# Swapping residues in an antibody Fv against a tail assembly chaperone

The target is the tail assembly chaperone E/41/14-like protein from Enterobacterales.

Target sequence: MSEQNENIVILEEPIKRGDTLITQIEIIKPNAGHLRGIGLAALANADVDALTVILPRITVPNLTTQDCKSLHLPDLIAMAGKVIGFLSPKSEQ

Starting Fv, numbered sequentially along each chain: VH: EVKLEESGGGLVQPGGSMKLSCVASGFTVKYIRMNWVRQSPEKGLDWVAEIIFTRNGDVTHYAESVKGRFTISRDDSKNSVYLQMNNLRPEDTGIYYCTPLHPKLDYWGQGTLVTVSA VL: DVVMTQTPLSLPVSLGDQASISCRSSQSLQRFFGINDLHWFLQKPGQSPKLLIYKASKLASGVPERFSGSGSGTDFTLKISRVEAEDLGVYFCSQSKYYPYTFGGGTKLEIK

Co-folded model of the target and the binder:
Amino acid sequence: MSEQNENIVILEEPIKRGDTLITQIEIIKPNAGHLRGIGLAALANADVDALTVILPRITVPNLTTQDCKSLHLPDLIAMAGKVIGFLSPKSEQ
Amino acid sequence: EVKLEESGGGLVQPGGSMKLSCVASGFTVKYIRMNWVRQSPEKGLDWVAEIIFTRNGDVTHYAESVKGRFTISRDDSKNSVYLQMNNLRPEDTGIYYCTPLHPKLDYWGQGTLVTVSA
Amino acid sequence: DVVMTQTPLSLPVSLGDQASISCRSSQSLQRFFGINDLHWFLQKPGQSPKLLIYKASKLASGVPERFSGSGSGTDFTLKISRVEAEDLGVYFCSQSKYYPYTFGGGTKLEIK
Repeated sequence: MSEQNENIVILEEPIKRGDTLITQIEIIKPNAGHLRGIGLAALANADVDALTVILPRITVPNLTTQDCKSLHLPDLIAMAGKVIGFLSPKSEQ
Repeated sequence: EVKLEESGGGLVQPGGSMKLSCVASGFTVKYIRMNWVRQSPEKGLDWVAEIIFTRNGDVTHYAESVKGRFTISRDDSKNSVYLQMNNLRPEDTGIYYCTPLHPKLDYWGQGTLVTVSA
Repeated sequence: DVVMTQTPLSLPVSLGDQASISCRSSQSLQRFFGINDLHWFLQKPGQSPKLLIYKASKLASGVPERFSGSGSGTDFTLKISRVEAEDLGVYFCSQSKYYPYTFGGGTKLEIK
């Protein structure tokens, strides 16, 4: 029995881009390049400014900065959880 | 204006194969998790499969009863979702629906009937 | 698999009655912040299922306020305060927390 996919967030509130609707966002495991200019402590604490900078870099389809600012809060929290999970060495075996 | 239209059902003998199609109009399916759900008098509503786009290929999940026999796929150029069904069994009989299964996109087609009978 | 058990299987009513339908899951459907991945559908004869309530208690678009949902964890209830003719059909609960997604067996709301 398993829950949702590890790297996928199913949005409660769809994002609309013209005729395109988005209900699923893939979160790419960040590398050092994705983290450039971002405080790791801020990101680990789910700082909204830090999340707004990193999410456009690591989402598929890519979220814009405006998308991030307008995210339904439960959806932002779900994405933050995925990002923070990637930063934790405790997820190792 | 939003429409999902399932097709491809019919009568088939046990062990046979069939491919269902679902064409979407009025919205695009690429970034929407899409599902097949079937319904029969004996089993009621029964989730079958889902497909999710990722950049490394689609991620799919299946009900245990259909794993290894059914394959869900998507053709973005035709805005369509498919269900390839192999080694069909009488318990696969039912009306098959294509749906996002999402509260804000409560879209269902009319369904397509699959009858598996000797 | 998460087993979804609905009671009753058949619910005969007179128009204007209150109706109450129960759904019990074999595993907790509750996530963080008290959110429950439990949903209710109505299927009228000859039609596809239509969402009524999502996340246990939220009304879907266009659903009359006489419908309500409650419960958490493993025990959930759908209530109709005053049954109208358009409410007749089969009601299903479903869960979306665990793969495979599963549905209850249905409750037929019908005229006495």

Every structure here is predicted, and every binding outcome is inferred from those models rather than measured.

## Step 1: heavy-chain Pro53, light-chain Asn99

Proline in place of heavy-chain Phe53, with asparagine in place of light-chain Tyr99, lowers predicted affinity. Phe53's backbone hydrogen-bonds to target Gln24, and Tyr99 lies along target Ser2 to Gln4. Proline lacks a backbone NH and could disturb that bond, but the new complex is too uncertain to interpret. The starting design remains the incumbent.

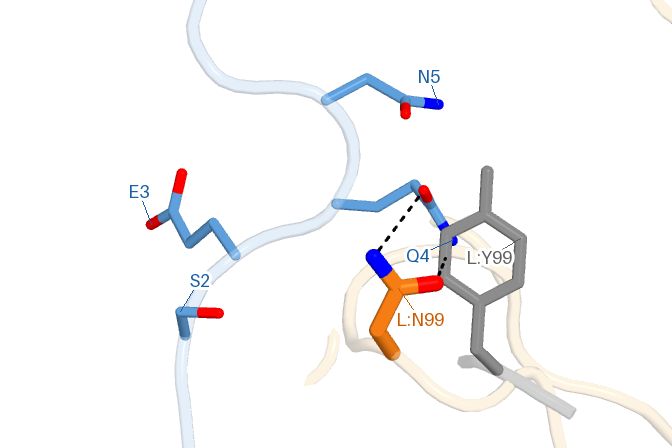
Asparagine in place of light-chain Tyr99 near target Ser2 to Asn5, with the old side chain gray, the new one orange and target residues blue. Each close-up shows one of several predicted models, with close polar atoms joined by dashes; only those that persist from model to model count as bonds in the text.

## Step 2: heavy-chain Val32, light-chain Arg35

Valine in place of heavy-chain Ile32 and arginine in place of light-chain Ile35 improve predicted binding. Val32 keeps target Leu21 and adds Thr23, while heavy-chain Phe27 also settles against Leu21. Where Ile35 only grazes target Glu12, arginine forms a salt bridge and rests on target Pro74. Charge pairing and closer packing may both help, and both swaps carry forward.

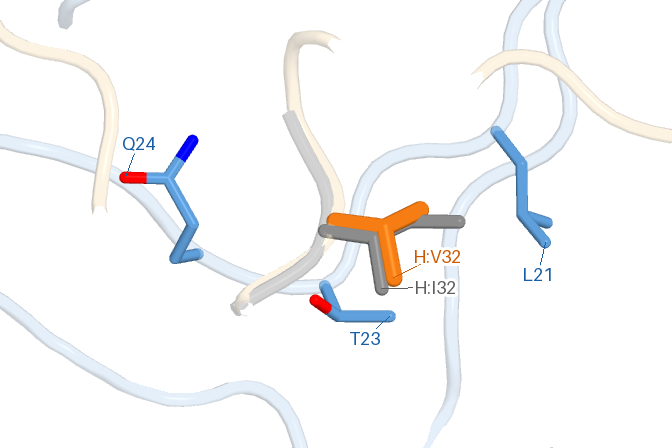
Valine in place of heavy-chain Ile32, beside target Leu21, Thr23 and Gln24.

## Step 3: heavy-chain Arg31, light-chain Arg96

Arginine in place of both heavy-chain Tyr31 and light-chain Ser96 is predicted to be severely damaging. Tyr31 lies against target Ile22 and Pro61 and pairs its backbone with Thr23 and Gln24, whereas Ser96 has no consistent partner. A charge may suit Tyr31's nonpolar patch poorly, though the variant cannot be placed reliably. Both swaps are dropped.

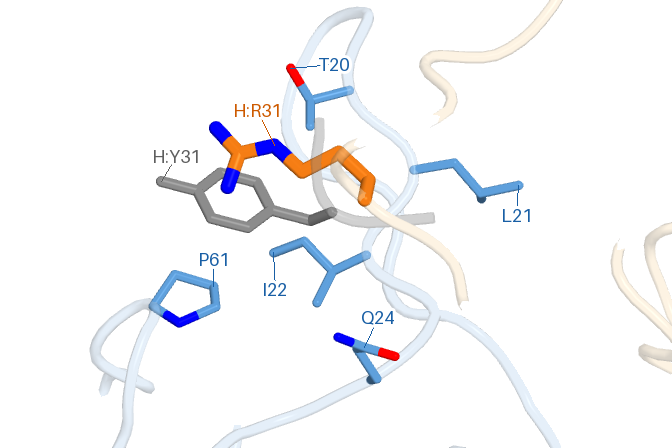
Arginine in place of heavy-chain Tyr31, near target Ile22 and Pro61.

## Step 4: heavy-chain Met28 and Thr31

With methionine in place of heavy-chain Thr28 and threonine in place of Tyr31, predicted affinity is lower. Met28 loses the hydrogen bond to target Asp19's backbone. Thr31, probably too short to substitute for a ring, gives up target Ile22 and Pro61. Heavy-chain Phe27 and Val32 also leave target Leu21, and the incumbent stays.

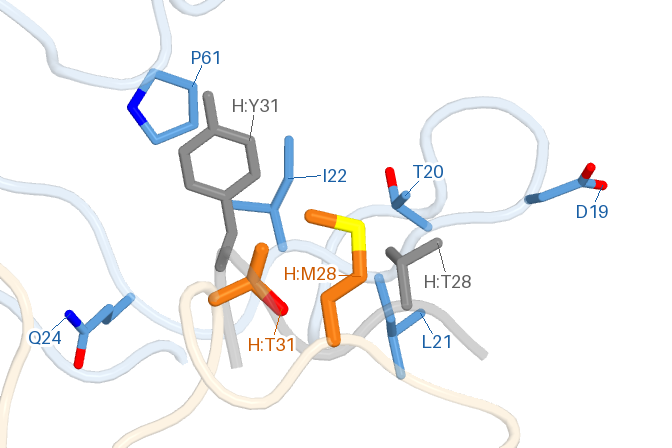
Threonine in place of heavy-chain Tyr31 and methionine in place of Thr28, near target Asp19, Ile22 and Pro61.

## Step 5: heavy-chain Tyr55 and Val102

Tyrosine in place of heavy-chain Arg55 plus valine in place of His102 gives a much poorer predicted binder. Tyr55 retains most of arginine's contacts. Val102 cannot reproduce histidine's hydrogen bond to target Leu11's backbone and loses target Glu12 and Pro14, making it the likelier cause. New contacts with target Glu3 and Glu6 do not rescue the pair.

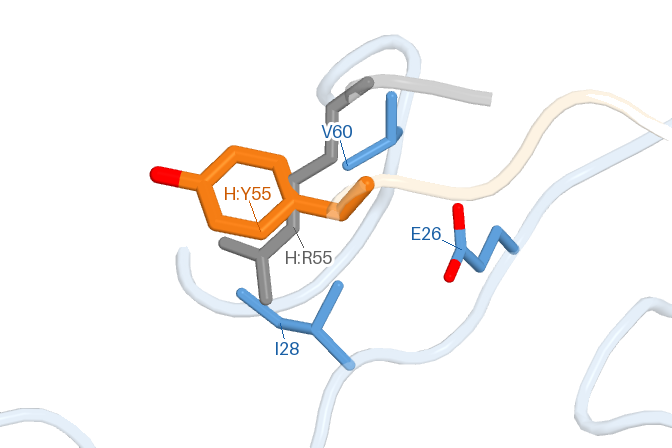
Tyrosine in place of heavy-chain Arg55, with target Glu26, Ile28 and Val60.

## Step 6: heavy-chain His31, light-chain Leu97

Histidine in place of heavy-chain Tyr31 and leucine in place of light-chain Lys97 sharply reduce predicted binding. The smaller ring keeps target Ile22 but loses Pro61 and the backbone pairing with Gln24, and its neighbours release target Thr20 and Leu21. Lys97 has only a glancing contact to lose, so the heavy-chain swap looks more responsible. Neither is kept.

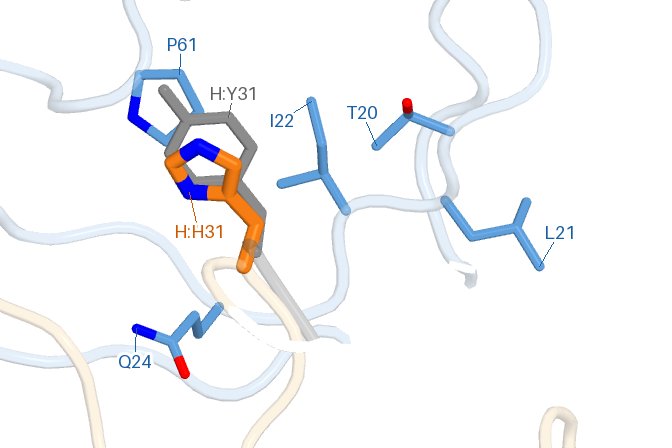
Histidine in place of heavy-chain Tyr31, near target Ile22, Gln24 and Pro61.

## Step 7: light-chain Arg97 and Leu99

Arginine in place of light-chain Lys97, together with leucine in place of Tyr99, is predicted to be advantageous. Arg97 finds no lasting partner, and Leu99 merely brushes target Gln4, where tyrosine packs against both Glu3 and Gln4. The contacts do not explain the gain, but this becomes the incumbent.

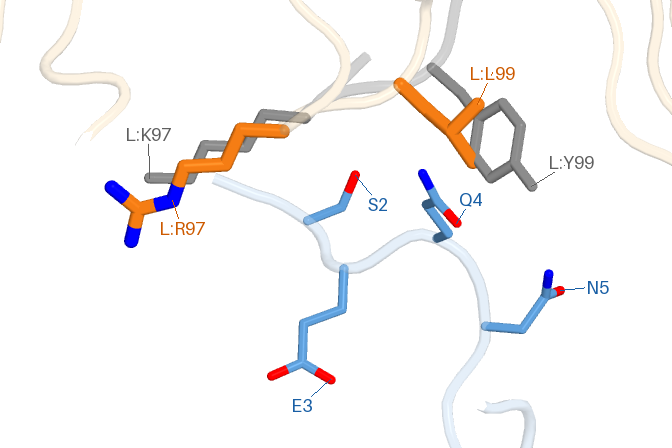
Leucine in place of light-chain Tyr99 and arginine in place of Lys97, near target Ser2 to Asn5.

## Step 8: heavy-chain Ser28 and Val105

With serine in place of heavy-chain Thr28 and valine in place of Leu105, predicted affinity is higher. Position 28 trades a hydrogen bond to target Leu21's backbone for backbone pairing with Asp19. Val105 keeps target Pro14 and Leu21 while releasing Thr23. Smaller side chains may let these loops sit more comfortably, and both join the incumbent.

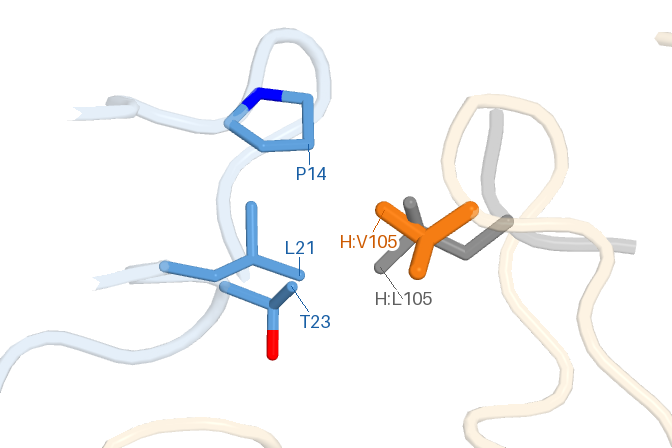
Valine in place of heavy-chain Leu105, with target Pro14, Leu21 and Thr23.

## Step 9: heavy-chain Leu105, light-chain Thr35

Leucine back in place of heavy-chain Val105, with threonine in place of light-chain Arg35, greatly lowers predicted affinity. Short, neutral threonine loses the salt bridge to target Glu12 and the contact with Pro74. Leu105 regains target Thr23 but now misses Pro14. Either loss could matter, and the incumbent stands.

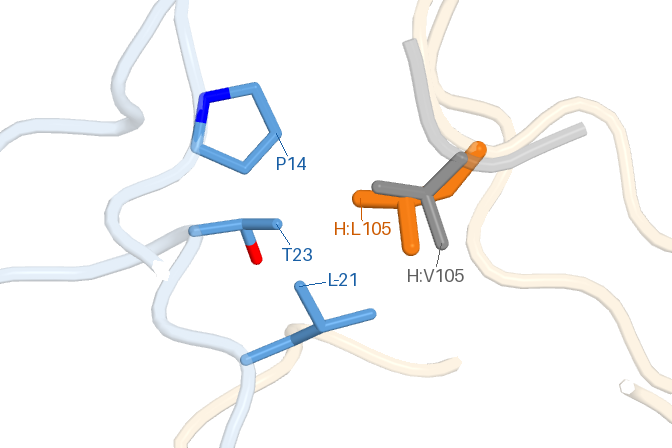
Leucine in place of heavy-chain Val105, with target Pro14, Leu21 and Thr23.

## Step 10: heavy-chain Tyr27 and Ile104

Tyrosine in place of heavy-chain Phe27 and isoleucine in place of Lys104 make a poorer predicted binder. Either ring at position 27 rests on target Leu21. Ile104 still touches target Glu13 and Pro14 but cannot form lysine's salt bridge to the glutamate, which is the likely cost. The pair is discarded.

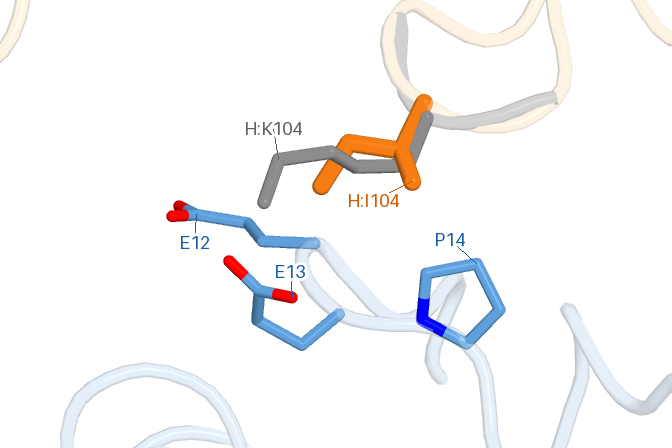
Isoleucine in place of heavy-chain Lys104, beside target Glu12, Glu13 and Pro14.

## Step 11: heavy-chain Ala26 and Leu102

Alanine in place of heavy-chain Gly26 plus leucine in place of His102 is predicted to be damaging. Ala26 skims target Asp19 just as glycine does. Leu102 packs against target Ile10 and Thr23 but, like valine, offers no hydrogen bond to Leu11, suggesting that nonpolar bulk is insufficient here. Neither carries forward.

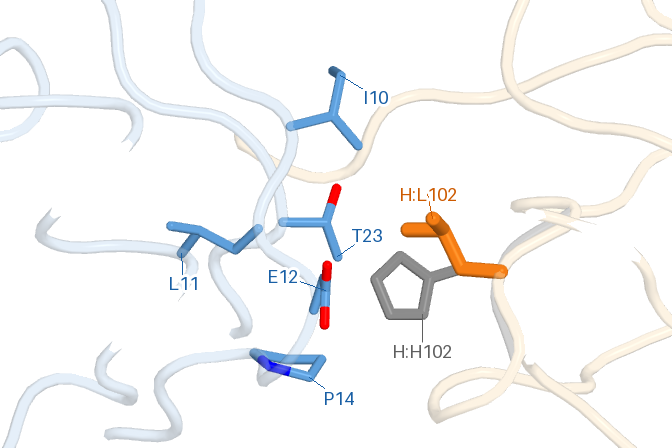
Leucine in place of heavy-chain His102, near target Ile10, Leu11 and Thr23.

## Step 12: heavy-chain His59, light-chain Trp32

Histidine in place of heavy-chain Val59 and tryptophan in place of light-chain Phe32 leave predicted binding essentially unchanged. Position 59 loses only marginal contacts. Trp32 newly reaches target Pro74 and Ile77, but light-chain Phe33 lets go of Ile77, so gain and loss may cancel. The incumbent is retained.

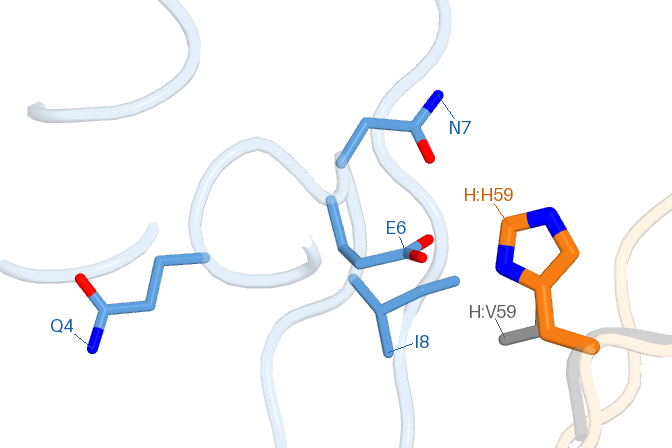
Histidine in place of heavy-chain Val59, near target Gln4 and Ile8.

## Step 13: heavy-chain Val52 and Ile105

With valine in place of heavy-chain Ile52 and isoleucine in place of Val105, predicted affinity is far lower. Val52 keeps target Ile8 and Gln24, while Ile105 exchanges target Pro14 for Thr23. Heavy-chain Tyr31 loses its backbone pairing with target Gln24, and heavy-chain Thr54 leaves target Ile8. Even conservative swaps can apparently shift several loops, and both are dropped.

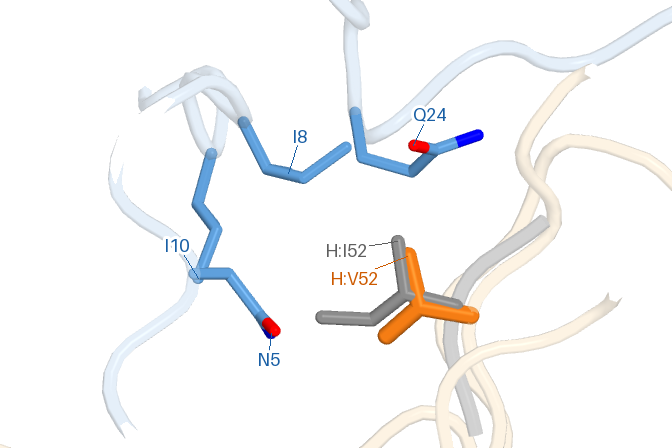
Valine in place of heavy-chain Ile52, with target Ile8, Ile10 and Gln24.

## Step 14: heavy-chain Tyr26 and Glu52

Tyrosine in place of heavy-chain Gly26 and glutamate in place of Ile52 reduce predicted binding. Tyr26 finds nothing to hold, and Glu52 keeps target Ile8 but loses Gln24. A carboxylate probably fits poorly against isoleucine on an acidic target, though replacing glycine could also strain its loop. The incumbent stays.

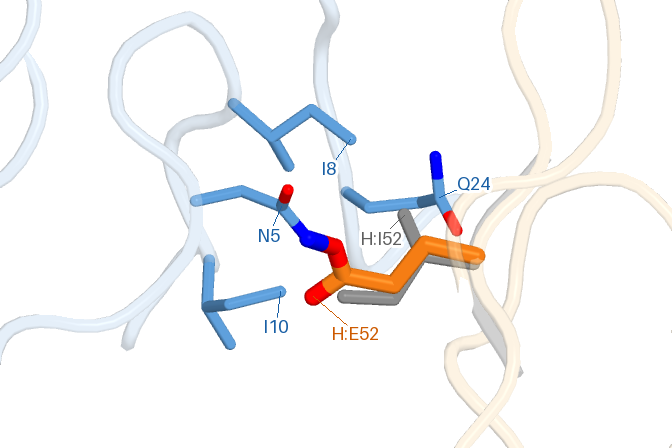
Glutamate in place of heavy-chain Ile52, with target Ile8, Ile10 and Gln24.

## Step 15: heavy-chain Tyr59, light-chain His55

Tyrosine in place of heavy-chain Val59, with histidine in place of light-chain Lys55, is predicted to be tolerated, with no clear gain. Tyr59 picks up target Asn5, while His55 loses lysine's salt bridge to target Glu12. That bridge may be dispensable, or the tyrosine may compensate. Neither swap is adopted.

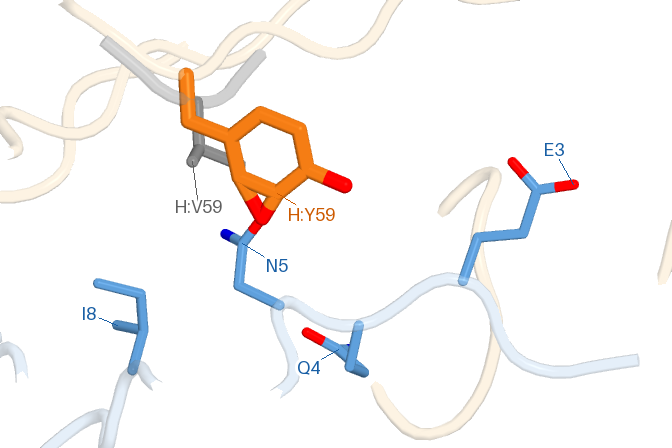
Tyrosine in place of heavy-chain Val59, near target Gln4, Asn5 and Ile8.

## Step 16: heavy-chain Thr32 and Arg102

Threonine in place of heavy-chain Val32 and arginine in place of His102 yield a much poorer predicted binder. No trustworthy arrangement emerges to explain why. A hydroxyl may be unwelcome against target Leu21, and arginine may be too long for histidine's site by target Leu11. Both are set aside.

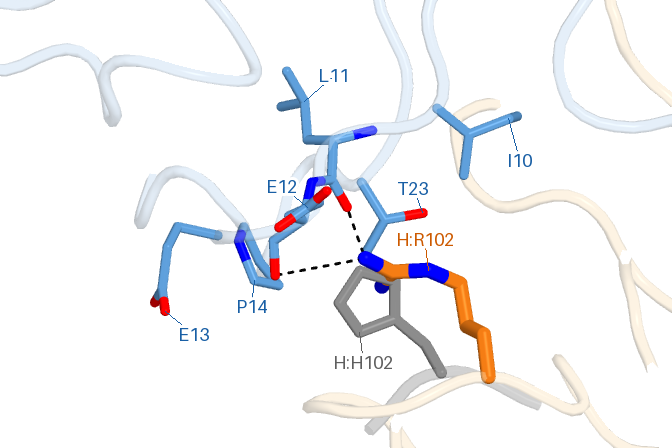
Arginine in place of heavy-chain His102, near target Ile10 to Pro14 and Thr23.

## Step 17: heavy-chain Met31 and Leu53

Methionine in place of heavy-chain Tyr31 plus leucine in place of Phe53 strongly reduces predicted binding. Met31 still covers target Ile22 and Pro61, and Leu53 keeps the backbone hydrogen bond to target Gln24. Position 31 loses its own pairing with Gln24, and heavy-chain Phe27 leaves target Leu21. These modest changes only partly explain the drop, and the incumbent holds.

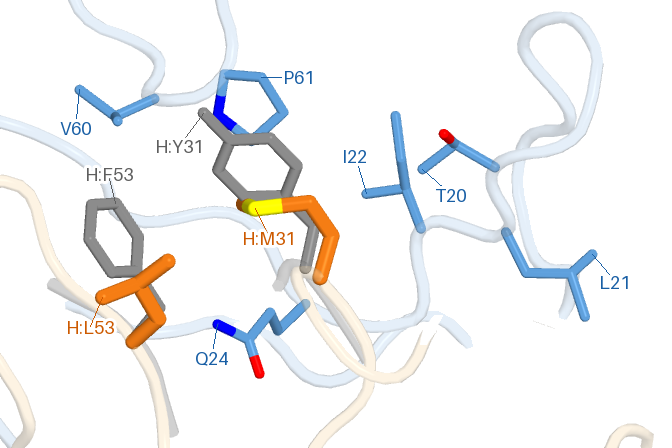
Methionine in place of heavy-chain Tyr31 and leucine in place of Phe53, near target Ile22, Gln24 and Pro61.

## The resulting design

The best design is the incumbent from step 8, a far better predicted binder than the start, with a confidently modelled interface. It carries heavy-chain Ser28, Val32 and Val105 and light-chain Arg35, Arg97 and Leu99.

Final sequence: VH: EVKLEESGGGLVQPGGSMKLSCVASGFSVKYVRMNWVRQSPEKGLDWVAEIIFTRNGDVTHYAESVKGRFTISRDDSKNSVYLQMNNLRPEDTGIYYCTPLHPKVDYWGQGTLVTVSA VL: DVVMTQTPLSLPVSLGDQASISCRSSQSLQRFFGRNDLHWFLQKPGQSPKLLIYKASKLASGVPERFSGSGSGTDFTLKISRVEAEDLGVYFCSQSRYLPYTFGGGTKLEIK

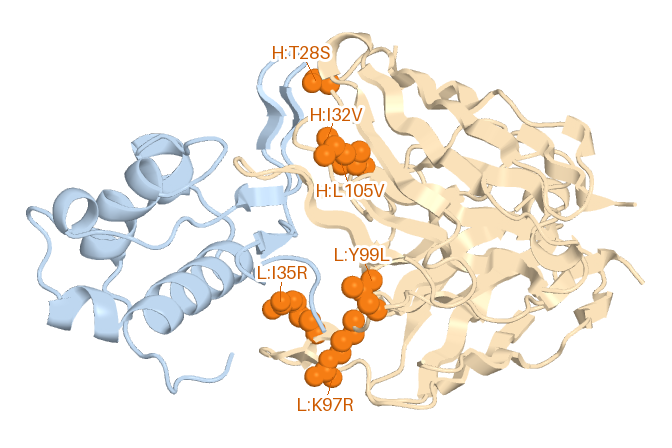
The whole final complex, with the target pale blue, the binder pale orange and side chains that differ from the start as orange spheres.

## What this target wants from a binder

Because swaps come in pairs, preferences at single positions are inferences. The predictions favor heavy-chain loops that hydrogen-bond through their backbones to target Thr23, Gln24 and Glu26, surrounded by nonpolar packing. That means heavy-chain Tyr31 over target Ile22 and Pro61, compact valines at heavy-chain 32 and 105 around target Leu21, and heavy-chain Ile52 against target Ile8.

Along the target's acidic loop, they favor heavy-chain His102 bonded to the backbone of target Leu11, with positive charges nearby: light-chain Arg35 for target Glu12 and heavy-chain Lys104 for target Glu13. Extra contacts with the target's N-terminal tail show no clear predicted benefit.

The predictions argue against replacing heavy-chain Tyr31 or His102, removing the charge from light-chain 35 or heavy-chain 104, enlarging heavy-chain Val105, and putting charged side chains on the nonpolar patches.